User: The target is a DUF2442 domain-containing protein from Pedobacter.

Target sequence: MDVETNAMEPFEITVLTGGREEQLVVLVDPNDSKYQVFEEQSFLGKIWADIDEVGIIWSSADLIAPELVQQIGEQIEIYDQ

Starting minibinder: SLREERDREMFLIMRGQTREQAAEILSAIPRLPDPEAAEDLRRRVADVLREAEEAEDLEQIEEPFMKILRVLFRLRRAFKAAAAQ

Co-folded model of the target and the binder:
Amino acid sequence: MDVETNAMEPFEITVLTGGREEQLVVLVDPNDSKYQVFEEQSFLGKIWADIDEVGIIWSSADLIAPELVQQIGEQIEIYDQ
Amino acid sequence: SLREERDREMFLIMRGQTREQAAEILSAIPRLPDPEAAEDLRRRVADVLREAEEAEDLEQIEEPFMKILRVLFRLRRAFKAAAAQ
Repeated sequence: MDVETNAMEPFEITVLTGGREEQLVVLVDPNDSKYQVFEEQSFLGKIWADIDEVGIIWSSADLIAPELVQQIGEQIEIYDQ
Repeated sequence: SLREERDREMFLIMRGQTREQAAEILSAIPRLPDPEAAEDLRRRVADVLREAEEAEDLEQIEEPFMKILRVLFRLRRAFKAAAAQ
């Protein structure tokens, strides 16, 4: 149960990296609707769902493996149902 | 107060982001081949925009702000379903 009324609180997701489960912390940035992603308080980068000419993709301007970006995005979608 | 001014600024930013995301979703819906999926998404966007326009402060805008992101995810799933056919 949330203690605060702010729906913008950080949340955790689980991803598979090299066959191991790892927890990441995600926080949406209200200024641009992009997601900030952290691993054990280290900032991994920002990702967002992008509408382009071929459809909807998860994108990042940071150096994150494309497969991991997609996996993170999918877990965000599952969490924020 | 400074807090009230910051809250008002963030409210306006979040309402703006909600409107921008809604506009992007609406612009992409015509590319969906399934007319029932397109109509469902248009209705969801309209509902969110109505909530956003009725919101008067930061607490009230958070729900429609998060809802439009979920509608974007629903659009994404609709595109993926169409691509699988």

Every structure and every effect on binding discussed here is predicted by computation, not measured.

The first trial changes binder Glu59 to Tyr in helix 3, where the glutamate makes no steady target contact. What happens?

Advisor: Computed binding goes up, and Tyr59 enters the parent sequence. It makes no steady contact either, so the contacts leave the gain unexplained.

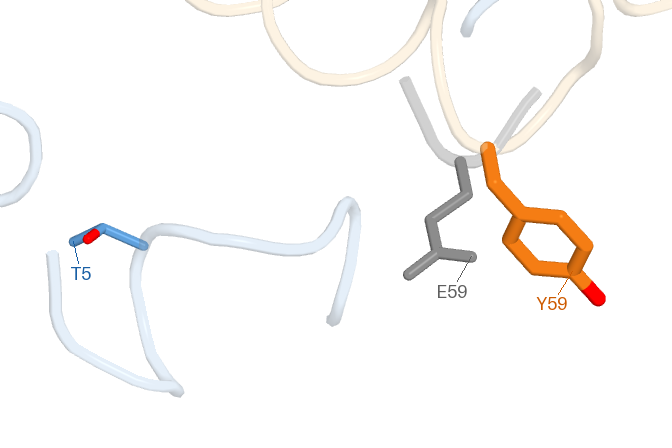
Glu59 to Tyr near target Thr5, with the old side chain gray, the new one orange and target residues blue. These views use one predicted model apiece and draw its polar contacts as dashes; the description keeps to bonds found in a majority of the models.

User: Binder Arg70, in helix 3, packs against target Asp80 and forms a salt bridge with it. What about Arg70 to Gln?

Advisor: This is expected to reduce affinity, so Arg70 stays. Glutamine hydrogen-bonds to the Asp80 backbone, which probably cannot make up for the lost charge pairing.

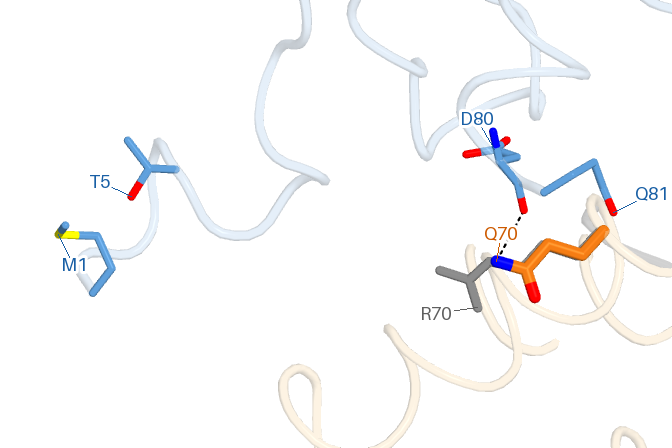
Arg70 to Gln, with target Asp80 and Gln81.

User: Binder Phe73, on the same helix, touches target Tyr35, Trp58, Ile76, Glu77 and Asp80. How does Phe73 to Leu fare?

Advisor: It is expected to enhance affinity and joins the parent sequence. Leucine keeps the Trp58, Glu77 and Asp80 contacts, while binder Leu69 now meets target Val28. The smaller side chain may let the helix settle better, outweighing the accompanying loss of Arg70's salt bridge.

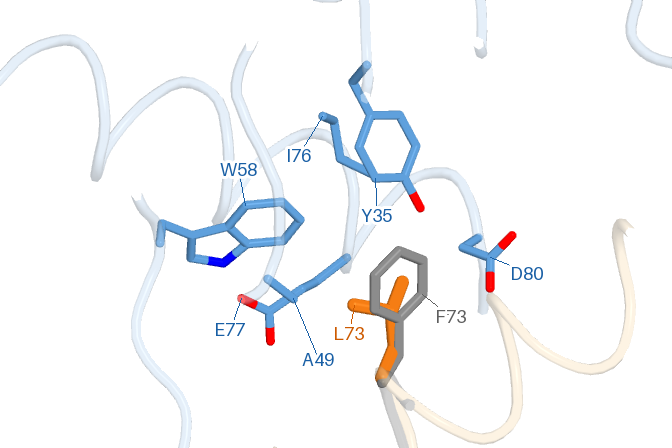
Phe73 to Leu, with target Tyr35, Trp58, Ile76, Glu77 and Asp80.

User: In helix 1, binder Arg31 hydrogen-bonds to the backbone of target Asp52 and Glu53. What does Arg31 to His do?

Advisor: Computed binding falls sharply, and Arg31 is kept. Histidine has no steady target contact, although binder Arg76 gains one with target Trp58. The shorter, mostly neutral side chain probably cannot reach and hold that acidic loop.

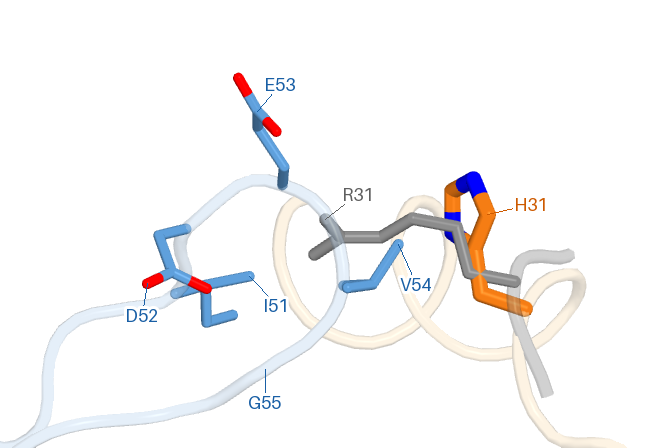
Arg31 to His beside the target loop containing Asp52 and Glu53.

User: And Ile13 to Val? This helix 1 isoleucine rests against target Asn31.

Advisor: The substitution is expected to reduce affinity greatly and is dropped. No reliable binding arrangement emerges, so whether the missing carbon matters for touching Asn31 is uncertain.

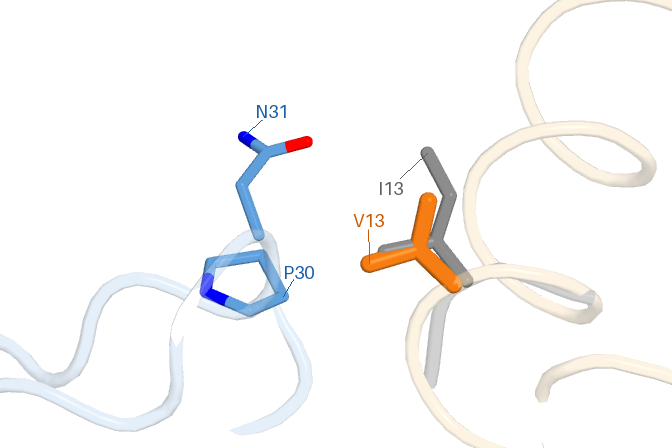
Ile13 to Val, laid onto the parent's pose, with target Pro30 and Asn31.

User: Binder Leu72 lies against target Ala49 and Ile51. What follows from Leu72 to Pro?

Advisor: Computed binding goes down steeply, so leucine remains. Proline touches Ile51 and Ile56 but loses Ala49. Binder Leu69 gains target Ser33 and Tyr35, and Arg70 recovers its salt bridge, but proline lacks a backbone amide hydrogen and likely distorts helix 3.

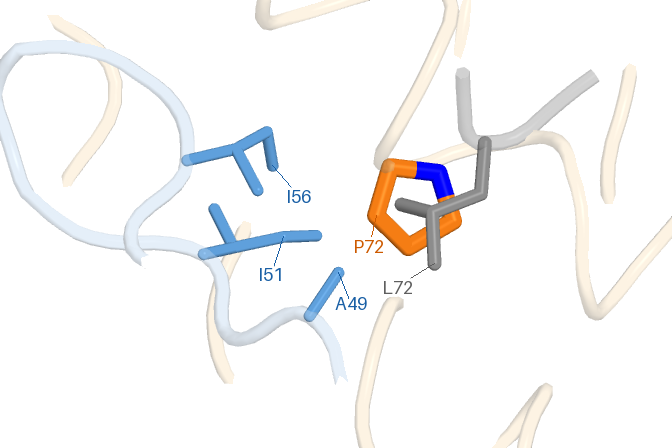
Leu72 to Pro, with target Ala49, Ile51 and Ile56.

User: In the current parent sequence, binder Tyr59 hydrogen-bonds to the backbone of target Glu4. What if we reverse the earlier substitution, Tyr59 to Glu?

Advisor: A large loss of affinity is predicted, and Tyr59 stays. The variant has no dependable placement on the target. Glutamate may lose that hydrogen bond and be repelled by the target's acidic N-terminus.

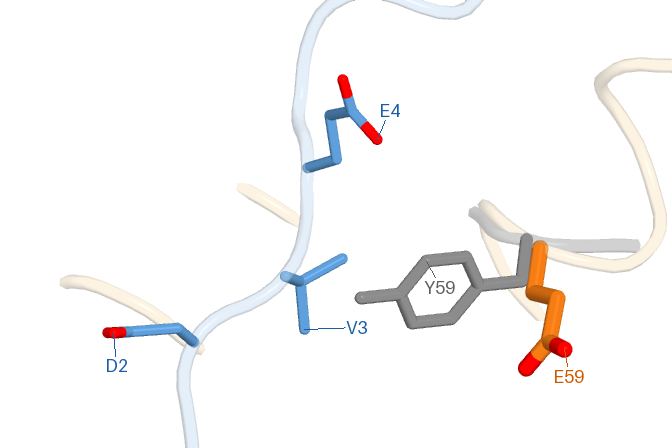
Tyr59 to Glu, overlaid on the parent's pose, with target Asp2, Val3 and Glu4.

User: Binder Ala28, in helix 1, touches target Ile51. How about Ala28 to Glu?

Advisor: Computed binding drops a long way, leaving alanine in place. Glutamate still touches Ile51, but binder Leu75 loses target Ile56. A larger, negative side chain probably suits this hydrophobic patch and its neighbouring acidic loop poorly.

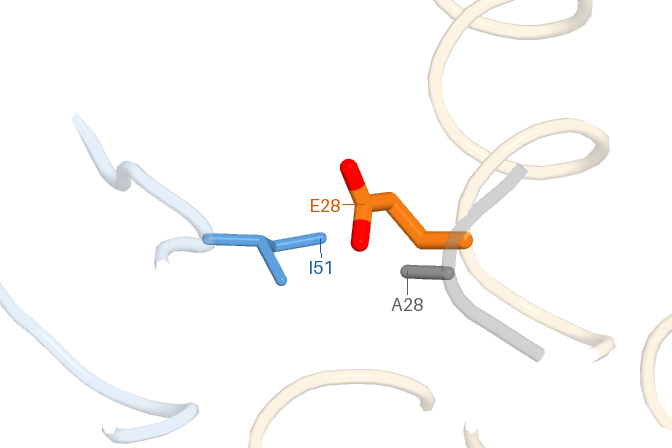
Ala28 to Glu beside target Ile51.

User: Binder Leu73 contacts target Trp58, Glu77 and Asp80. What is the effect of Leu73 to Ile?

Advisor: It is expected to reduce affinity markedly and is not kept. The complex cannot be modelled with confidence. Since the two residues are isomers, shape is the likely issue: isoleucine branches closer to the backbone.

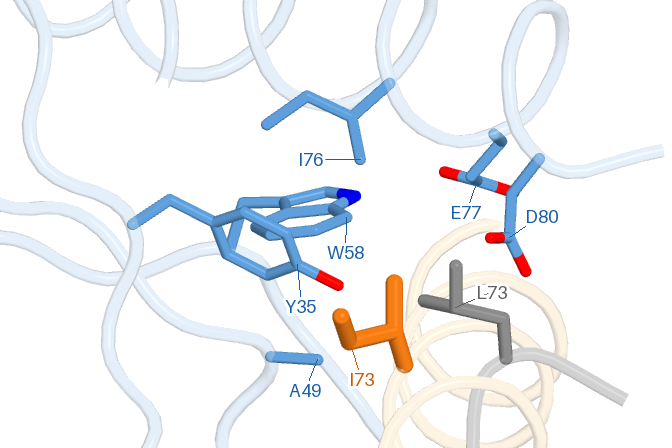
Leu73 to Ile, laid onto the parent's pose, with target Trp58, Glu77 and Asp80.

User: Binder Arg3, at the start of helix 1, has no steady target contact. What about Arg3 to Gln?

Advisor: Computed binding goes down sharply, so Arg3 is retained. The variant's position on the target is uncertain, and the contacts offer no explanation. Long-range attraction to this acidic target is one possible role for the arginine.

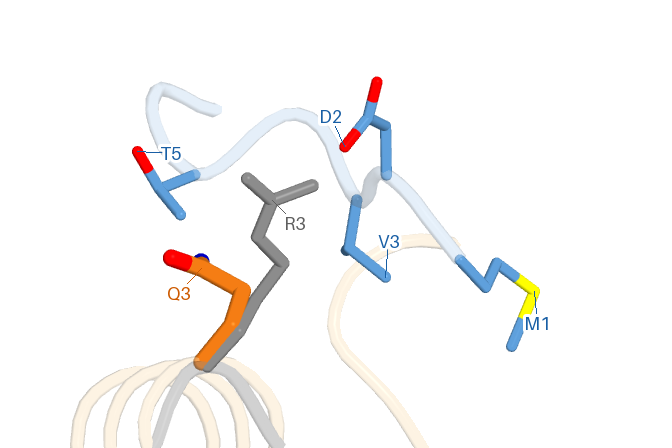
Arg3 to Gln, overlaid on the parent's pose, with target Met1, Asp2, Val3 and Thr5.

User: Binder Met66, in helix 3, packs against target Met8. What does Met66 to Leu give?

Advisor: Computed binding is essentially unchanged, and the parent sequence keeps methionine. Leucine makes no steady target contact, suggesting that this touch on Met8 contributes little.

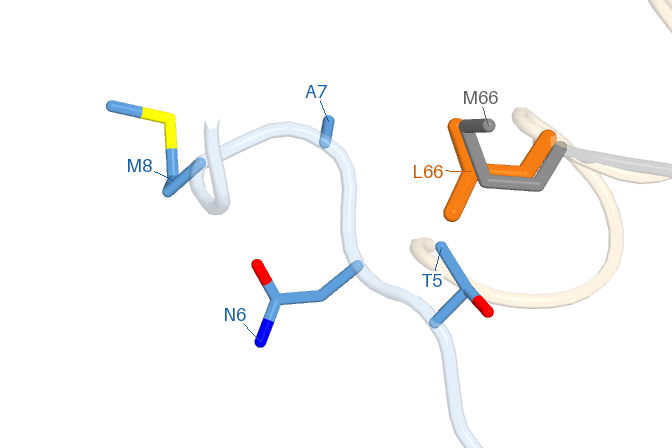
Met66 to Leu, with target Ala7 and Met8.

User: What about Leu73 to Lys, where the binder's leucine meets target Trp58, Glu77 and Asp80?

Advisor: Lysine is expected to reduce affinity substantially and is discarded. No trustworthy pose results. Despite the nearby acids, the site may need compact nonpolar packing more than a positive charge.

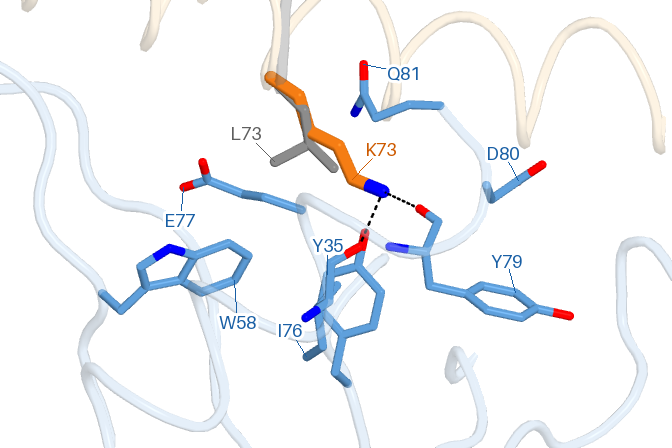
Leu73 to Lys, with target Trp58, Glu77 and Asp80.

User: Binder Leu75, in helix 3, sits against target Ile56. How does Leu75 to His turn out?

Advisor: Computed binding falls far below that of the parent sequence, which keeps Leu75. Histidine loses Ile56 and only grazes Ile51, while binder Arg31 adds a hydrogen bond to the Ile51 backbone. The polar ring is probably a poor partner for these isoleucines.

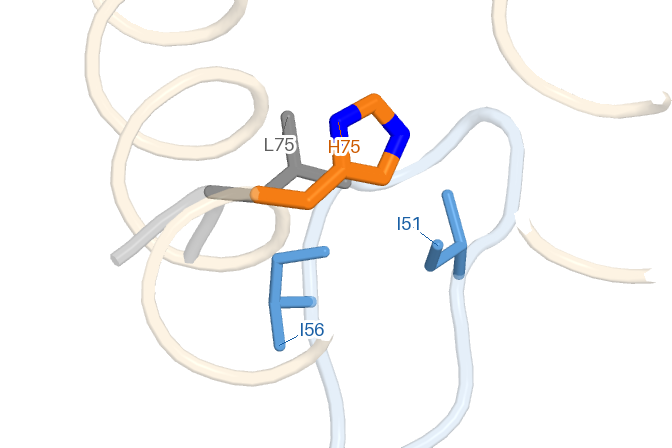
Leu75 to His, with target Ile51 and Ile56.

User: And Leu73 to Arg, again replacing the side chain against target Trp58, Glu77 and Asp80?

Advisor: Affinity is expected to fall greatly, so leucine stays. Yet arginine packs against Trp58, Ile76 and Glu77, hydrogen-bonds to Tyr35 and the Asp80 backbone, and forms a salt bridge with Asp80. Binder Arg70 also regains its salt bridge, and Arg76 reaches Trp58. These contacts do not explain the loss, though partly burying a bulky charge may cost more than they return.

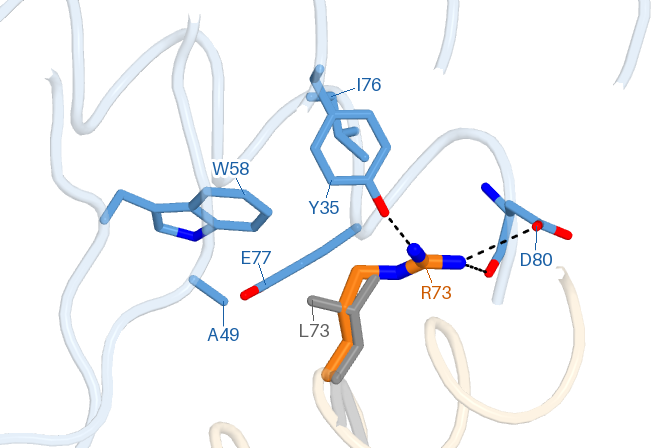
Leu73 to Arg, with target Tyr35, Trp58, Ile76, Glu77 and Asp80.

User: What does Leu73 to Val do at that same Trp58, Glu77 and Asp80 site?

Advisor: Computed binding goes down heavily, and valine is not adopted. The model finds no convincing placement. Valine shares isoleucine's early branching and is shorter, so it probably cannot fill the space as leucine does.

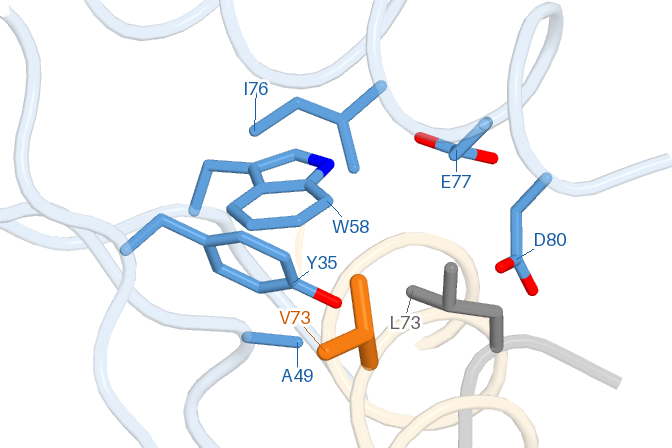
Leu73 to Val, laid onto the parent's pose, with target Trp58, Glu77 and Asp80.

User: How about Tyr59 to Met, replacing the binder residue that hydrogen-bonds to the target's Glu4 backbone?

Advisor: This is expected to reduce affinity severely, so tyrosine remains. The binding arrangement is again uncertain. With neutral methionine also faring poorly, tyrosine's ring or hydroxyl seems to matter, beyond simply removing a negative charge.

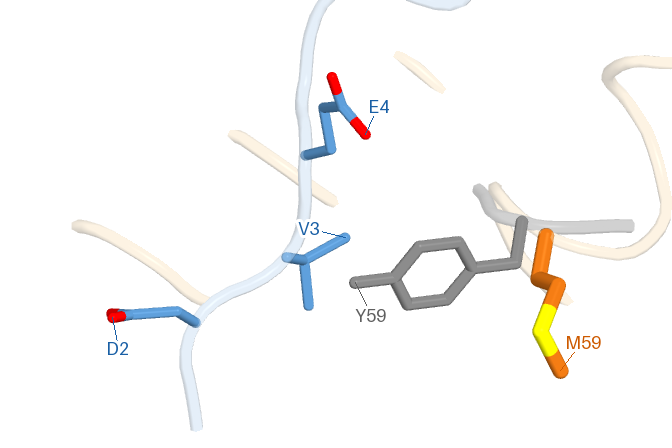
Tyr59 to Met, overlaid on the parent's pose, with target Asp2, Val3 and Glu4.

User: Binder Ile25, in helix 1, only brushes target Ile51. What happens with Ile25 to Met?

Advisor: Computed binding goes up, and Met25 enters the parent sequence. Methionine also just grazes Ile51, while binder Gln21 loses target Ser33 and binder Ala28 loses Ile51. The contacts do not account for the improvement.

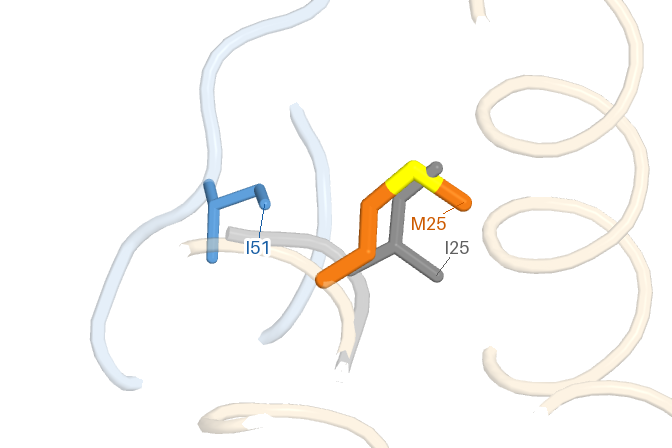
Ile25 to Met beside target Ile51.

User: Which design is best overall, and what does this target want from a binder?

Advisor: The best carries Ile25 to Met, Glu59 to Tyr and Phe73 to Leu. It has a confidently modelled interface and is expected to bind far better than the starting design.

Final sequence: SLREERDREMFLIMRGQTREQAAEMLSAIPRLPDPEAAEDLRRRVADVLREAEEAEDLYQIEEPFMKILRVLLRLRRAFKAAAAQ

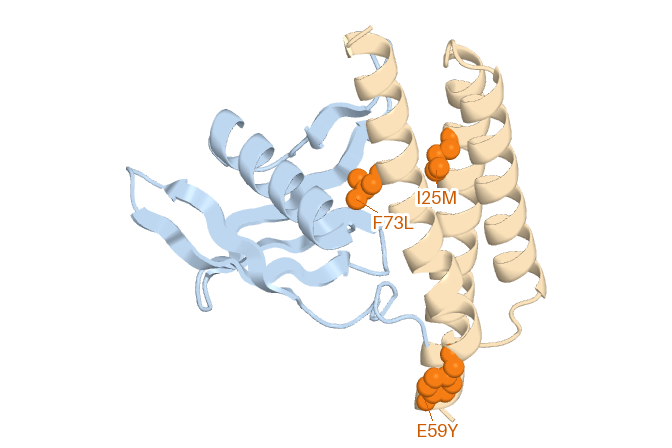
The final complex, with the target pale blue, the binder pale orange and the substituted side chains as orange spheres.

The predictions favor an intact helix 3 with nonpolar side chains: Leu72 against target Ala49 and Ile51, Leu73 against Trp58, and Leu75 against Ile56. At position 73, leucine is preferred to phenylalanine and strongly preferred to isoleucine, valine, lysine or arginine. Binder Met10, Met14, Phe65 and Phe79 add packing, and Gln17 hydrogen-bonds to target Ser33, though none was varied.

Arginine is favored at binder position 31, for the backbone of target Asp52 and Glu53, and at 70, beside Asp80. The untested Arg76 and Arg77 form salt bridges with target Glu77 and Asp80, respectively. The predictions also favor binder Tyr59, Ile13, Met25 and Arg3, for less certain reasons, while position 66 accepts methionine or leucine. They argue against proline at 72, polar or charged replacements for Ala28 and Leu75, and choosing a side chain simply because it makes more contacts.